# A minibinder at the surface of enamine/imine deaminase

Let's begin with a tryptophan. It sat at the end of a helix in our target, enamine/imine deaminase, a large aromatic side chain with small alanines for neighbors and a proline in the loop just beyond.

The target sequence: MSDIQRHHTNARMSRVVVHNGTVYIGGQTADDRNQDITGQTQQVLAKIDGYLKDAGIDKSRLLSAQVWLKDIESDFAGMNAVWDAWTSPGNTPTRATVESRLAAPDLLVEIAVIAAAK

The starting design, a 92-residue minibinder: DPGLMRHKVRVLRAAAGDLSAAEAVVEVILAQNPDIDPEIRRALEDLLAAVRRLKAEPGGSKATPADQAEILRRTERVEEANQRWLRRNGLQ

In silico complex, binder last:
Amino acid sequence: MSDIQRHHTNARMSRVVVHNGTVYIGGQTADDRNQDITGQTQQVLAKIDGYLKDAGIDKSRLLSAQVWLKDIESDFAGMNAVWDAWTSPGNTPTRATVESRLAAPDLLVEIAVIAAAK
Amino acid sequence: DPGLMRHKVRVLRAAAGDLSAAEAVVEVILAQNPDIDPEIRRALEDLLAAVRRLKAEPGGSKATPADQAEILRRTERVEEANQRWLRRNGLQ
């Protein structure tokens, strides 16, 4: 049985879980919520980069991404502009993008990813 | 990677109509490529400065046709710098 590695763990959740060759990164949201969709997406993707690095990998190992937008009509294009600039060409994950109410009203985007461990 | 900057240039062209998107795109490219060729880096930094200047003008983050044309011209300077880098390195 493979060990489960957990990083950034508290009583409610772990931000990073590594098991059986797979890295799970929980949904990330922006810390500075006074920014528009492009600024919030930048912050989210920077956090994901940091957690991928903590797991010893980078975004070229992404397998799957889930994107939640508070307002998909207004924010899909702005999120995609930042996402498209951020991705590793030839190494893009599967992705779903849906509209959803998020945990606080000033959150515009949340992204969770799954990646292949080294 | 010869394809990397072509992809980034395509993304920059697509973002030229939205000053916030253009700013964010250039910032991401610079952050992710700390060792990029100095000529390409300078072209990106010049583009970023231009976007920030346009964004600071009255009218908010929506690009006027003139703004979009300026961003596109500077985006082509990034592509030109990339093409010179490829030639210097025997990649095209």

Nothing here was measured at the bench: every structure and every effect on binding was a model's prediction.

That tryptophan was the target's W86. The binder's first helix lay against the target's D84, A85 and P89, while its second helix reached across A81, A85 and W86 toward D36, T38 and Q42. Each mutant was made from, and compared with, the best design so far, which I'll call the working design. All mutations were in the binder.

## Where the two helices met the target

The first mutant changed E to F at position 27, and the calculation strongly disfavored it. E27, on the second helix, had made a hydrogen bond to the target's Q42. With phenylalanine there, the binder could not be placed with confidence. A phenyl ring cannot replace a carboxylate as a partner for the glutamine amide, so the loss of that bond was a plausible cause.

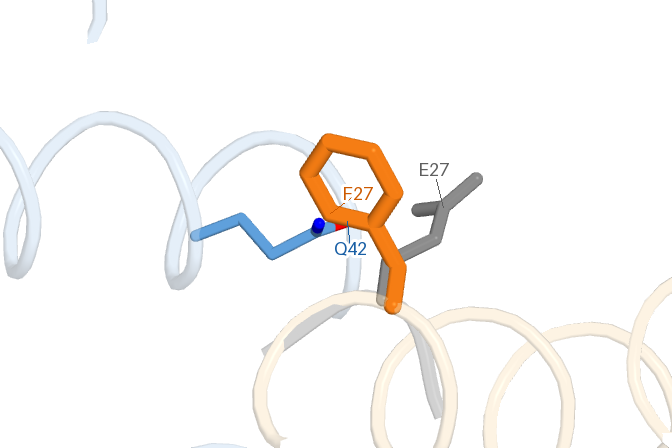
E to F at position 27 beside the target's Q42, with the old side chain in gray, the new one in orange and the target residue in blue. Only one of the repeated predictions is pictured each time, with dashes for its possible hydrogen bonds; only those that persist from model to model count as bonds in the text.

Next came V to L at position 11, and predicted binding was much weaker. V11, on the first helix, had rested against the target's D84 and A85; the mutant had no reliable docking. Leucine is also hydrophobic but reaches farther and branches differently, which suggested that shape mattered here.

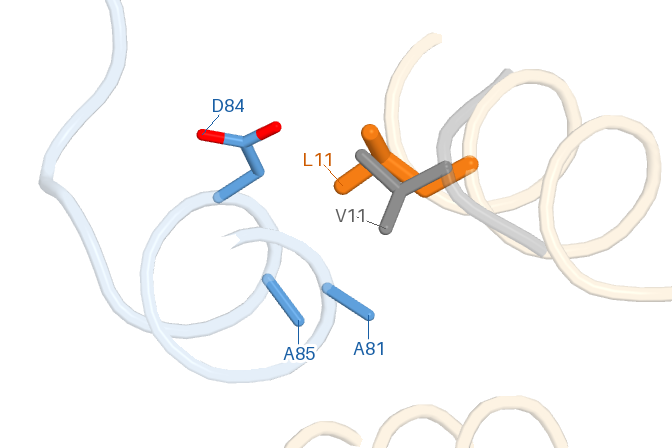
V to L at position 11, with the target's A81, D84 and A85.

Then three mutations arrived together: H to Y at position 7, V to W at position 11 and V to I at position 25. The calculation heavily disfavored the set. The binder's H7 had hydrogen-bonded to the backbone of the target's D84 and leaned on P89, while its V11 and V25 covered the stretch around the target's A85. All three replacements were larger and may have crowded that surface, but with no trustworthy complex, none could be singled out.

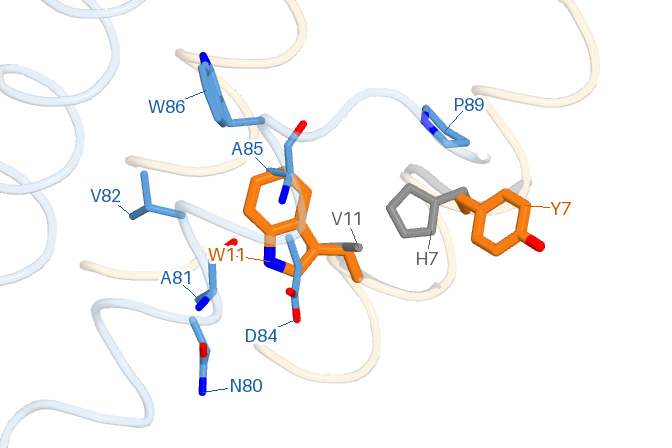
H to Y at position 7 and V to W at position 11, near the target's D84, A85 and P89.

With V to R at position 11, predicted binding was far weaker. Valine's fit against the target's D84 and A85 gave way to an uncertain placement. You might expect arginine to pair with the aspartate, but a long, charged side chain apparently could not stand in for compact packing.

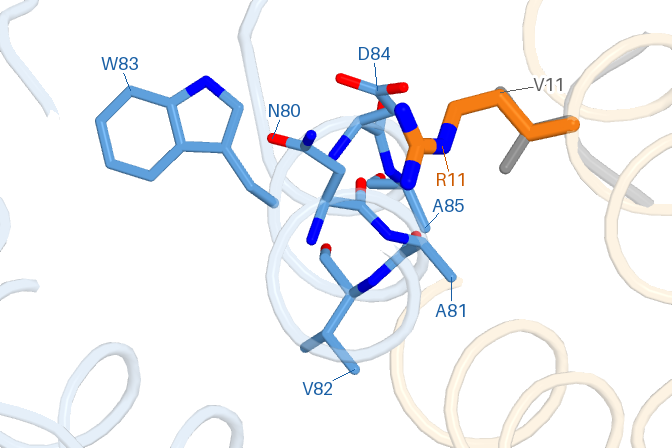
V to R at position 11, with target residues N80 through A85.

The next mutant combined V to Q at position 28 with Q to F at position 32, and was disfavored by a wide margin in the calculation. On the second helix, V28 had nestled among the target's Q42, A85 and W86, and Q32 had also lain against that tryptophan. No convincing arrangement emerged afterward. Burying an amide at 28 or fitting a rigid ring at 32 could each have been costly. The starting sequence remained the working design.

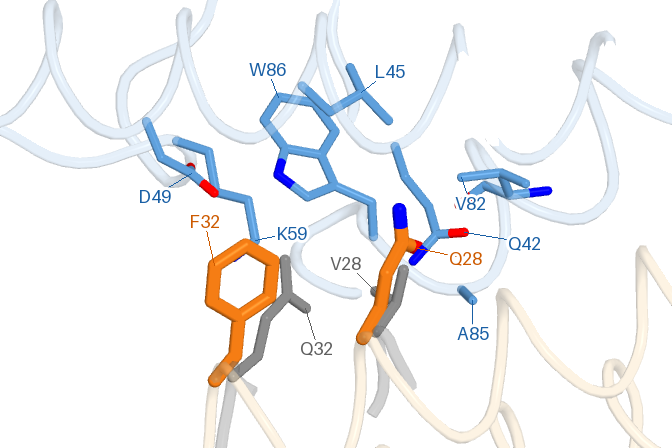
V to Q at position 28 and Q to F at position 32, near the target's Q42, K59, A85 and W86.

## Around the target's A85 and W86

Now take K to F at position 8 with Q to N at position 32. Predicted binding was stronger, and both mutations entered the working design. K8, on the first helix, had hydrogen-bonded to the backbone of the target's A85, whereas F8 only grazed that residue. The shorter N32 traded glutamine's packing against W86 for faint contact with the target's D49, K59 and W86. These thinner contacts did not explain the gain, and neither mutation could claim it alone.

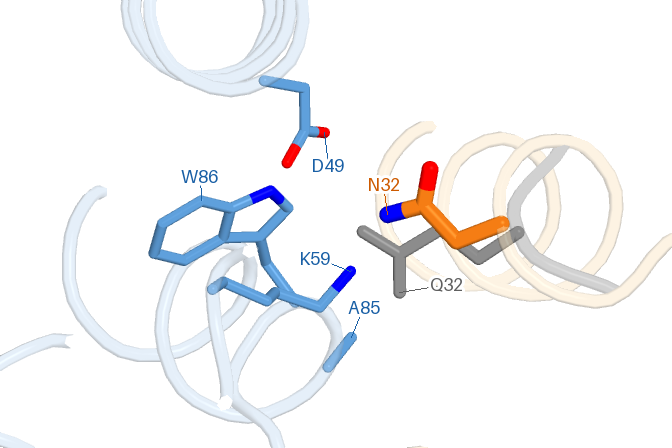
Q to N at position 32, with the target's D49, K59, A85 and W86.

From there came F to R at position 8, A to L at position 21 and N to D at position 32, which the calculation strongly disfavored. The old residues had all made light contact: F8 with the target's A85, A21 with its T38 and A81, and N32 with its D49, K59 and W86. The mutant's position on the target was unresolved. Extra bulk at 21 or a negative charge near D49 might have contributed.

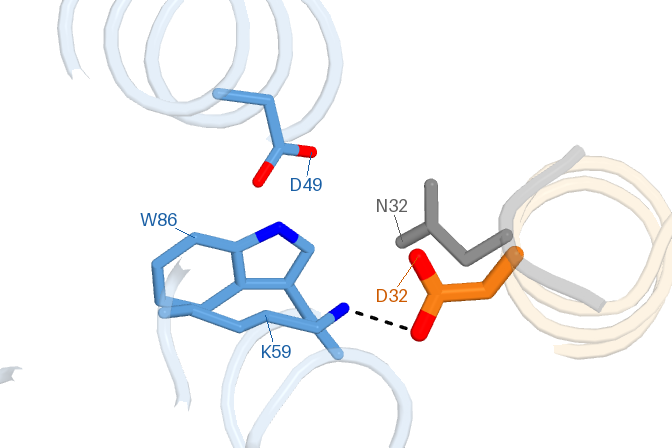
N to D at position 32, with the target's D49, K59 and W86.

Another mutant carried E to L at position 27, V to L at position 28 and N to F at position 32. Its predicted binding was much weaker. These mutations removed the binder's hydrogen-bonding partner for the target's Q42, enlarged the valine beside W86 and put a ring near the charged D49 and K59. The model found no dependable fit, so a greasier second helix seemed no substitute for matching shape and polarity.

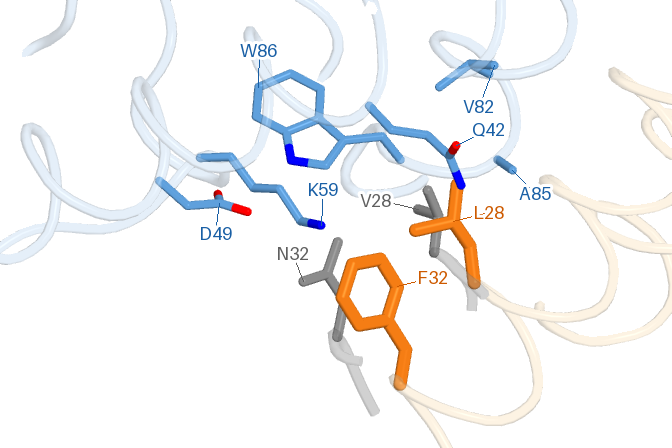
V to L at position 28 and N to F at position 32, near the target's Q42, D49, K59 and W86.

## Across the face, from the target's T38 to its A85

On its own, A to L at position 24 was sharply disfavored by the calculation. A24 had tucked its methyl group against the target's T38 and Q42, and the leucine mutant could not be docked reliably. The second helix probably passed too close to the target here to accommodate a large side chain.

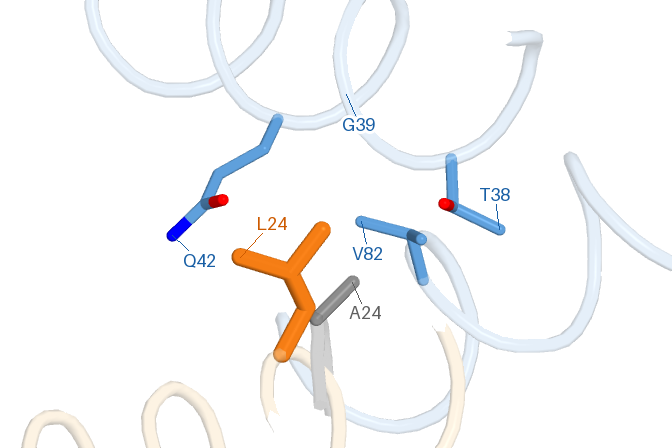
A to L at position 24, with the target's T38, G39, Q42 and V82.

Back on the first helix, V to N at position 11 made predicted binding far weaker. Where valine had met the target's D84 and A85, no contacts could now be assigned with confidence. Asparagine is near valine in size but polar. Together with leucine and arginine, it suggested that this position needed a side chain both compact and nonpolar.

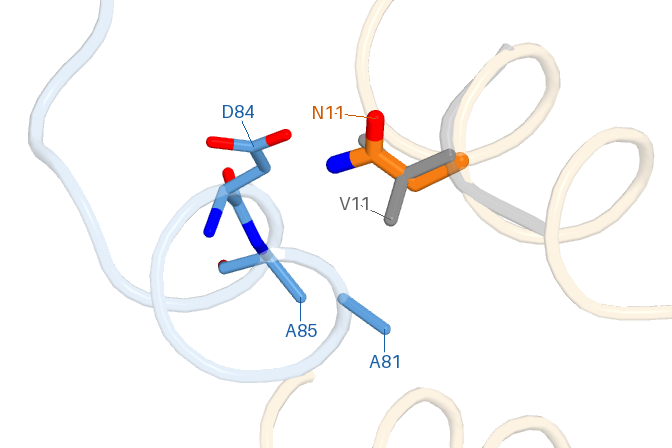
V to N at position 11, with the target's A81, D84 and A85.

One helical turn away, F to Y at position 8 was favored by the calculation and carried forward. Phenylalanine had only brushed the target's A85, but tyrosine settled against it. The added hydroxyl may have suited a partly exposed location and helped the ring sit closer, although no hydrogen bond from it to the target appeared.

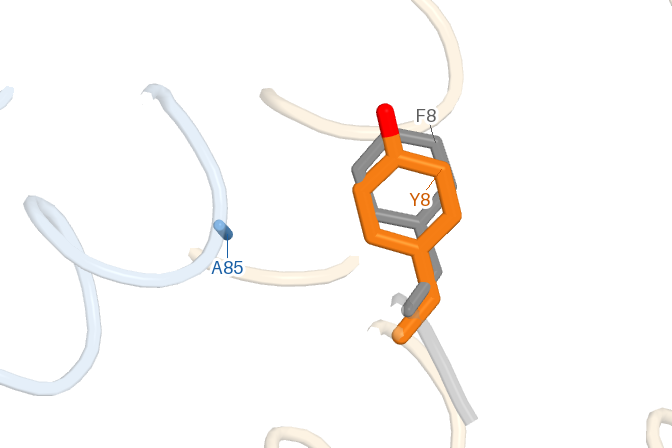
F to Y at position 8, beside the target's A85.

Then N to Q at position 32 restored the original residue, and predicted binding grew stronger. In the design containing Y8, N32 had hydrogen-bonded to the target's K59 and to the backbone of A85 and W86. Glutamine kept the bonds to K59 and A85, and lay against W86 instead of bonding to its backbone. Its extra methylene likely supplied that packing while keeping the amide within reach of its partners. Q32 joined Y8 in the working design.

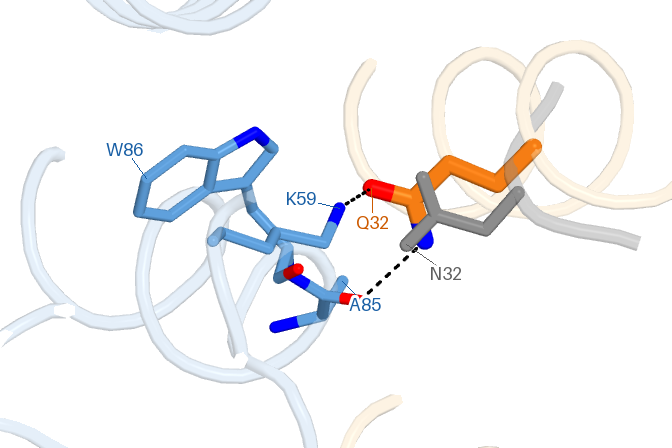
N to Q at position 32, with the target's K59, A85 and W86.

## The start of the second helix, and beyond the interface

The next mutant brought A to L at position 21, A to F at position 24 and V to T at position 25, and the calculation heavily disfavored it. A21 had skimmed the target's T38 and A81, A24 had fitted against its T38 and Q42, and V25 had covered its A81 and A85. No credible complex remained. Crowding at 24 would have agreed with the earlier leucine result, though bulk at 21 or a hydroxyl against the alanines could also have mattered.

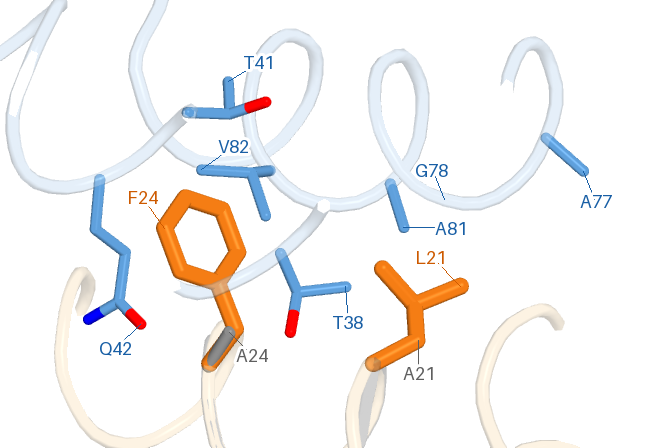
A to F at position 24 and A to L at position 21, near the target's T38, Q42 and A81.

With P to R at position 58 and R to A at position 77, predicted binding was essentially unchanged. These binder positions, in a loop and the fourth helix respectively, had no lasting contact with the target before or after. Neither mutation was kept.

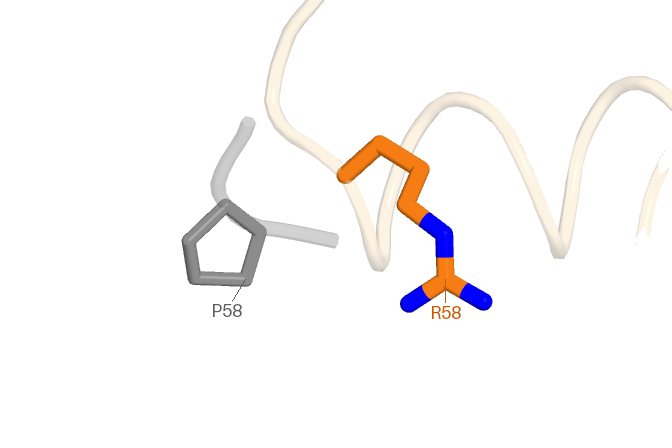
P to R at position 58, with no target residue close enough to draw.

Combining L to Y at position 4, S to A at position 20 and A to L at position 21 gave much weaker predicted binding. Y4 still rested on the target's P89, as leucine had, and L21 gained packing against the target's A77, G78 and A81. But A20 lost serine's hydrogen bond to the target's D36 and its backbone bond to T38. Farther along, the binder's A24 left Q42, and its Q32 lost the bond to the A85 backbone. Perhaps leucine had shifted the helix, although the mutations were not separated.

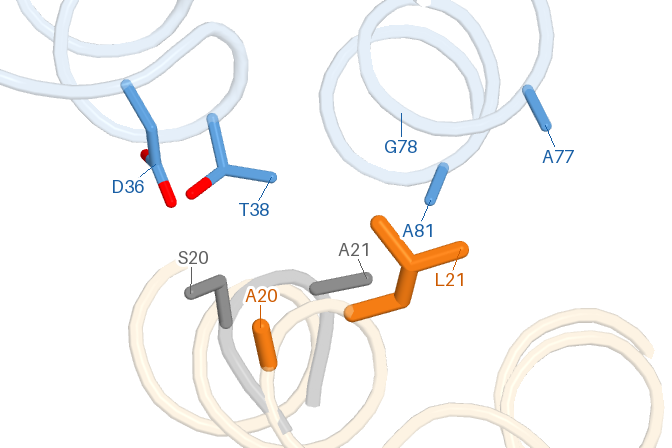
A to L at position 21 and S to A at position 20, with the target's D36, T38, A77, G78 and A81.

Tried alone, P to R at position 58 was neither favored nor disfavored by the calculation. Neither proline nor arginine engaged the target steadily from this loop, and the working design stayed as it was.

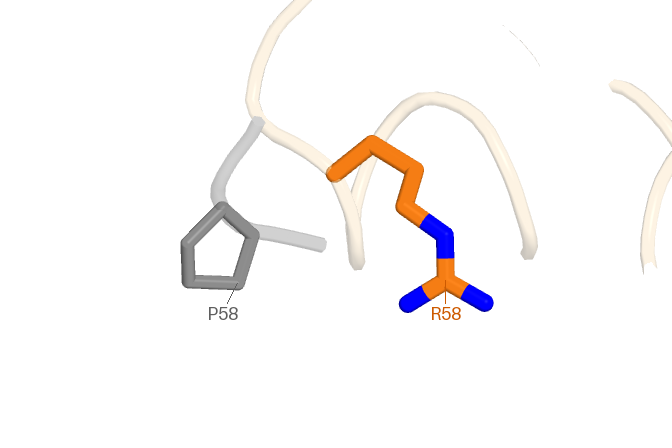
P to R at position 58, too distant from the target for any of its residues to be drawn.

## Along both binder helices

Consider R to E at position 13, A to N at position 21 and A to K at position 31. The calculation favored this mutant, and it became the working design. Position 13, on the first helix, made no persistent target contact either way. N21 rested against the target's A81, which alanine had only skimmed, and K31 just reached the target's A46, where A31 had held no contact.

Meanwhile, the binder's S20 lost its hydrogen bonds to D36 and T38, and its A24 lost contact with Q42. Those contacts therefore seemed dispensable in this setting. A moderately larger residue at 21 may have filled space usefully, but the charge changes at 13 and 31 could also have contributed.

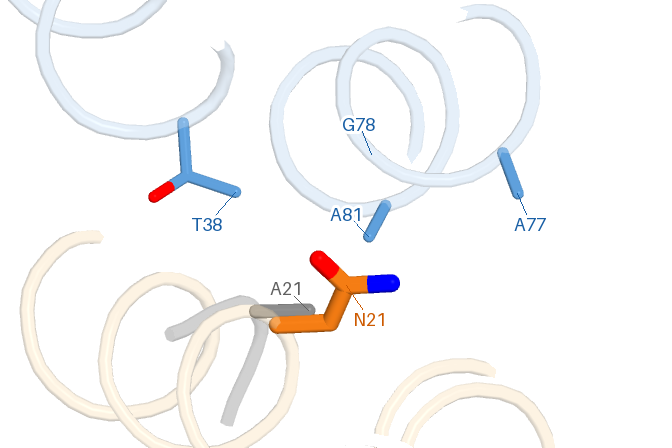
A to N at position 21, with the target's T38, A77, G78 and A81.

With L to E at position 4 and V to M at position 11, predicted binding was far weaker. L4 had lain on the target's P89 and V11 on its D84 and A85, and the mutant found no well-defined placement. Methionine's length fitted the pattern at position 11, while glutamate put a charge against a nonpolar proline ring. Either could have been responsible.

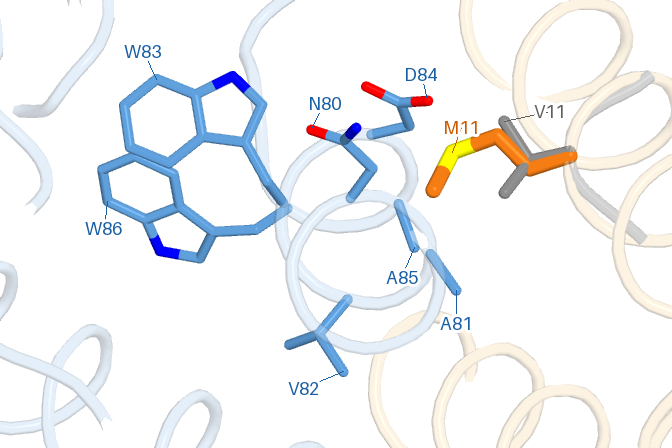
V to M at position 11, near the target's A81, D84, A85 and W86.

## The whole interface

The best design overall carried K to Y at position 8, R to E at position 13, A to N at position 21 and A to K at position 31. Its predicted binding was much stronger than that of the starting design, and its interface was modelled with confidence.

The final sequence: DPGLMRHYVRVLEAAAGDLSNAEAVVEVILKQNPDIDPEIRRALEDLLAAVRRLKAEPGGSKATPADQAEILRRTERVEEANQRWLRRNGLQ

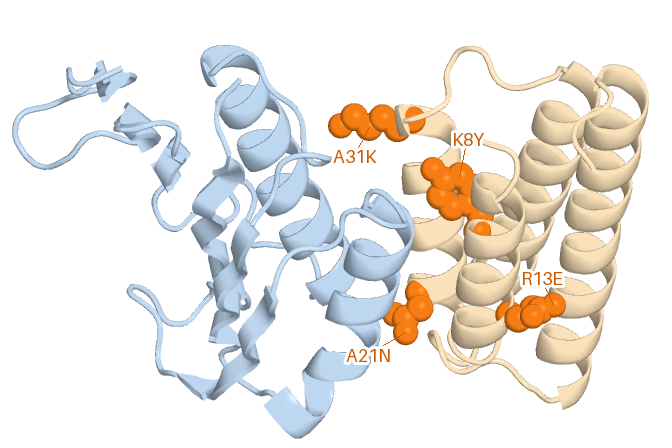
The final complex, with the target in pale blue, the binder in pale orange and the side chains that differ from the start as orange spheres.

So what did this target want from a binder? The predictions favored compact, nonpolar side chains in the middle: V11 against the target's D84 and A85, A24 against its T38, V25 over its A81 and A85, and V28 among its Q42, A85 and W86. The evidence was clearest at 11 and 24, since 25 and 28 changed only in combinations.

Around that center, they favored hydrogen-bonding side chains: glutamate at 27 for the target's Q42, and glutamine at 32 for its K59 and the A85 backbone. The binder's H7 bonded to the D84 backbone and joined L4 against the target's P89, while its N21 met A81, though none of these was tested alone. Tyrosine was preferred to phenylalanine at 8, even though it was not among the final design's main contacts.

What the predictions advised against was a longer or polar side chain at 11, bulk at 24 and a hydrophobic replacement at 27. Leucine at 21 and phenylalanine at 32 also deserved caution, having appeared only in strongly disfavored combinations.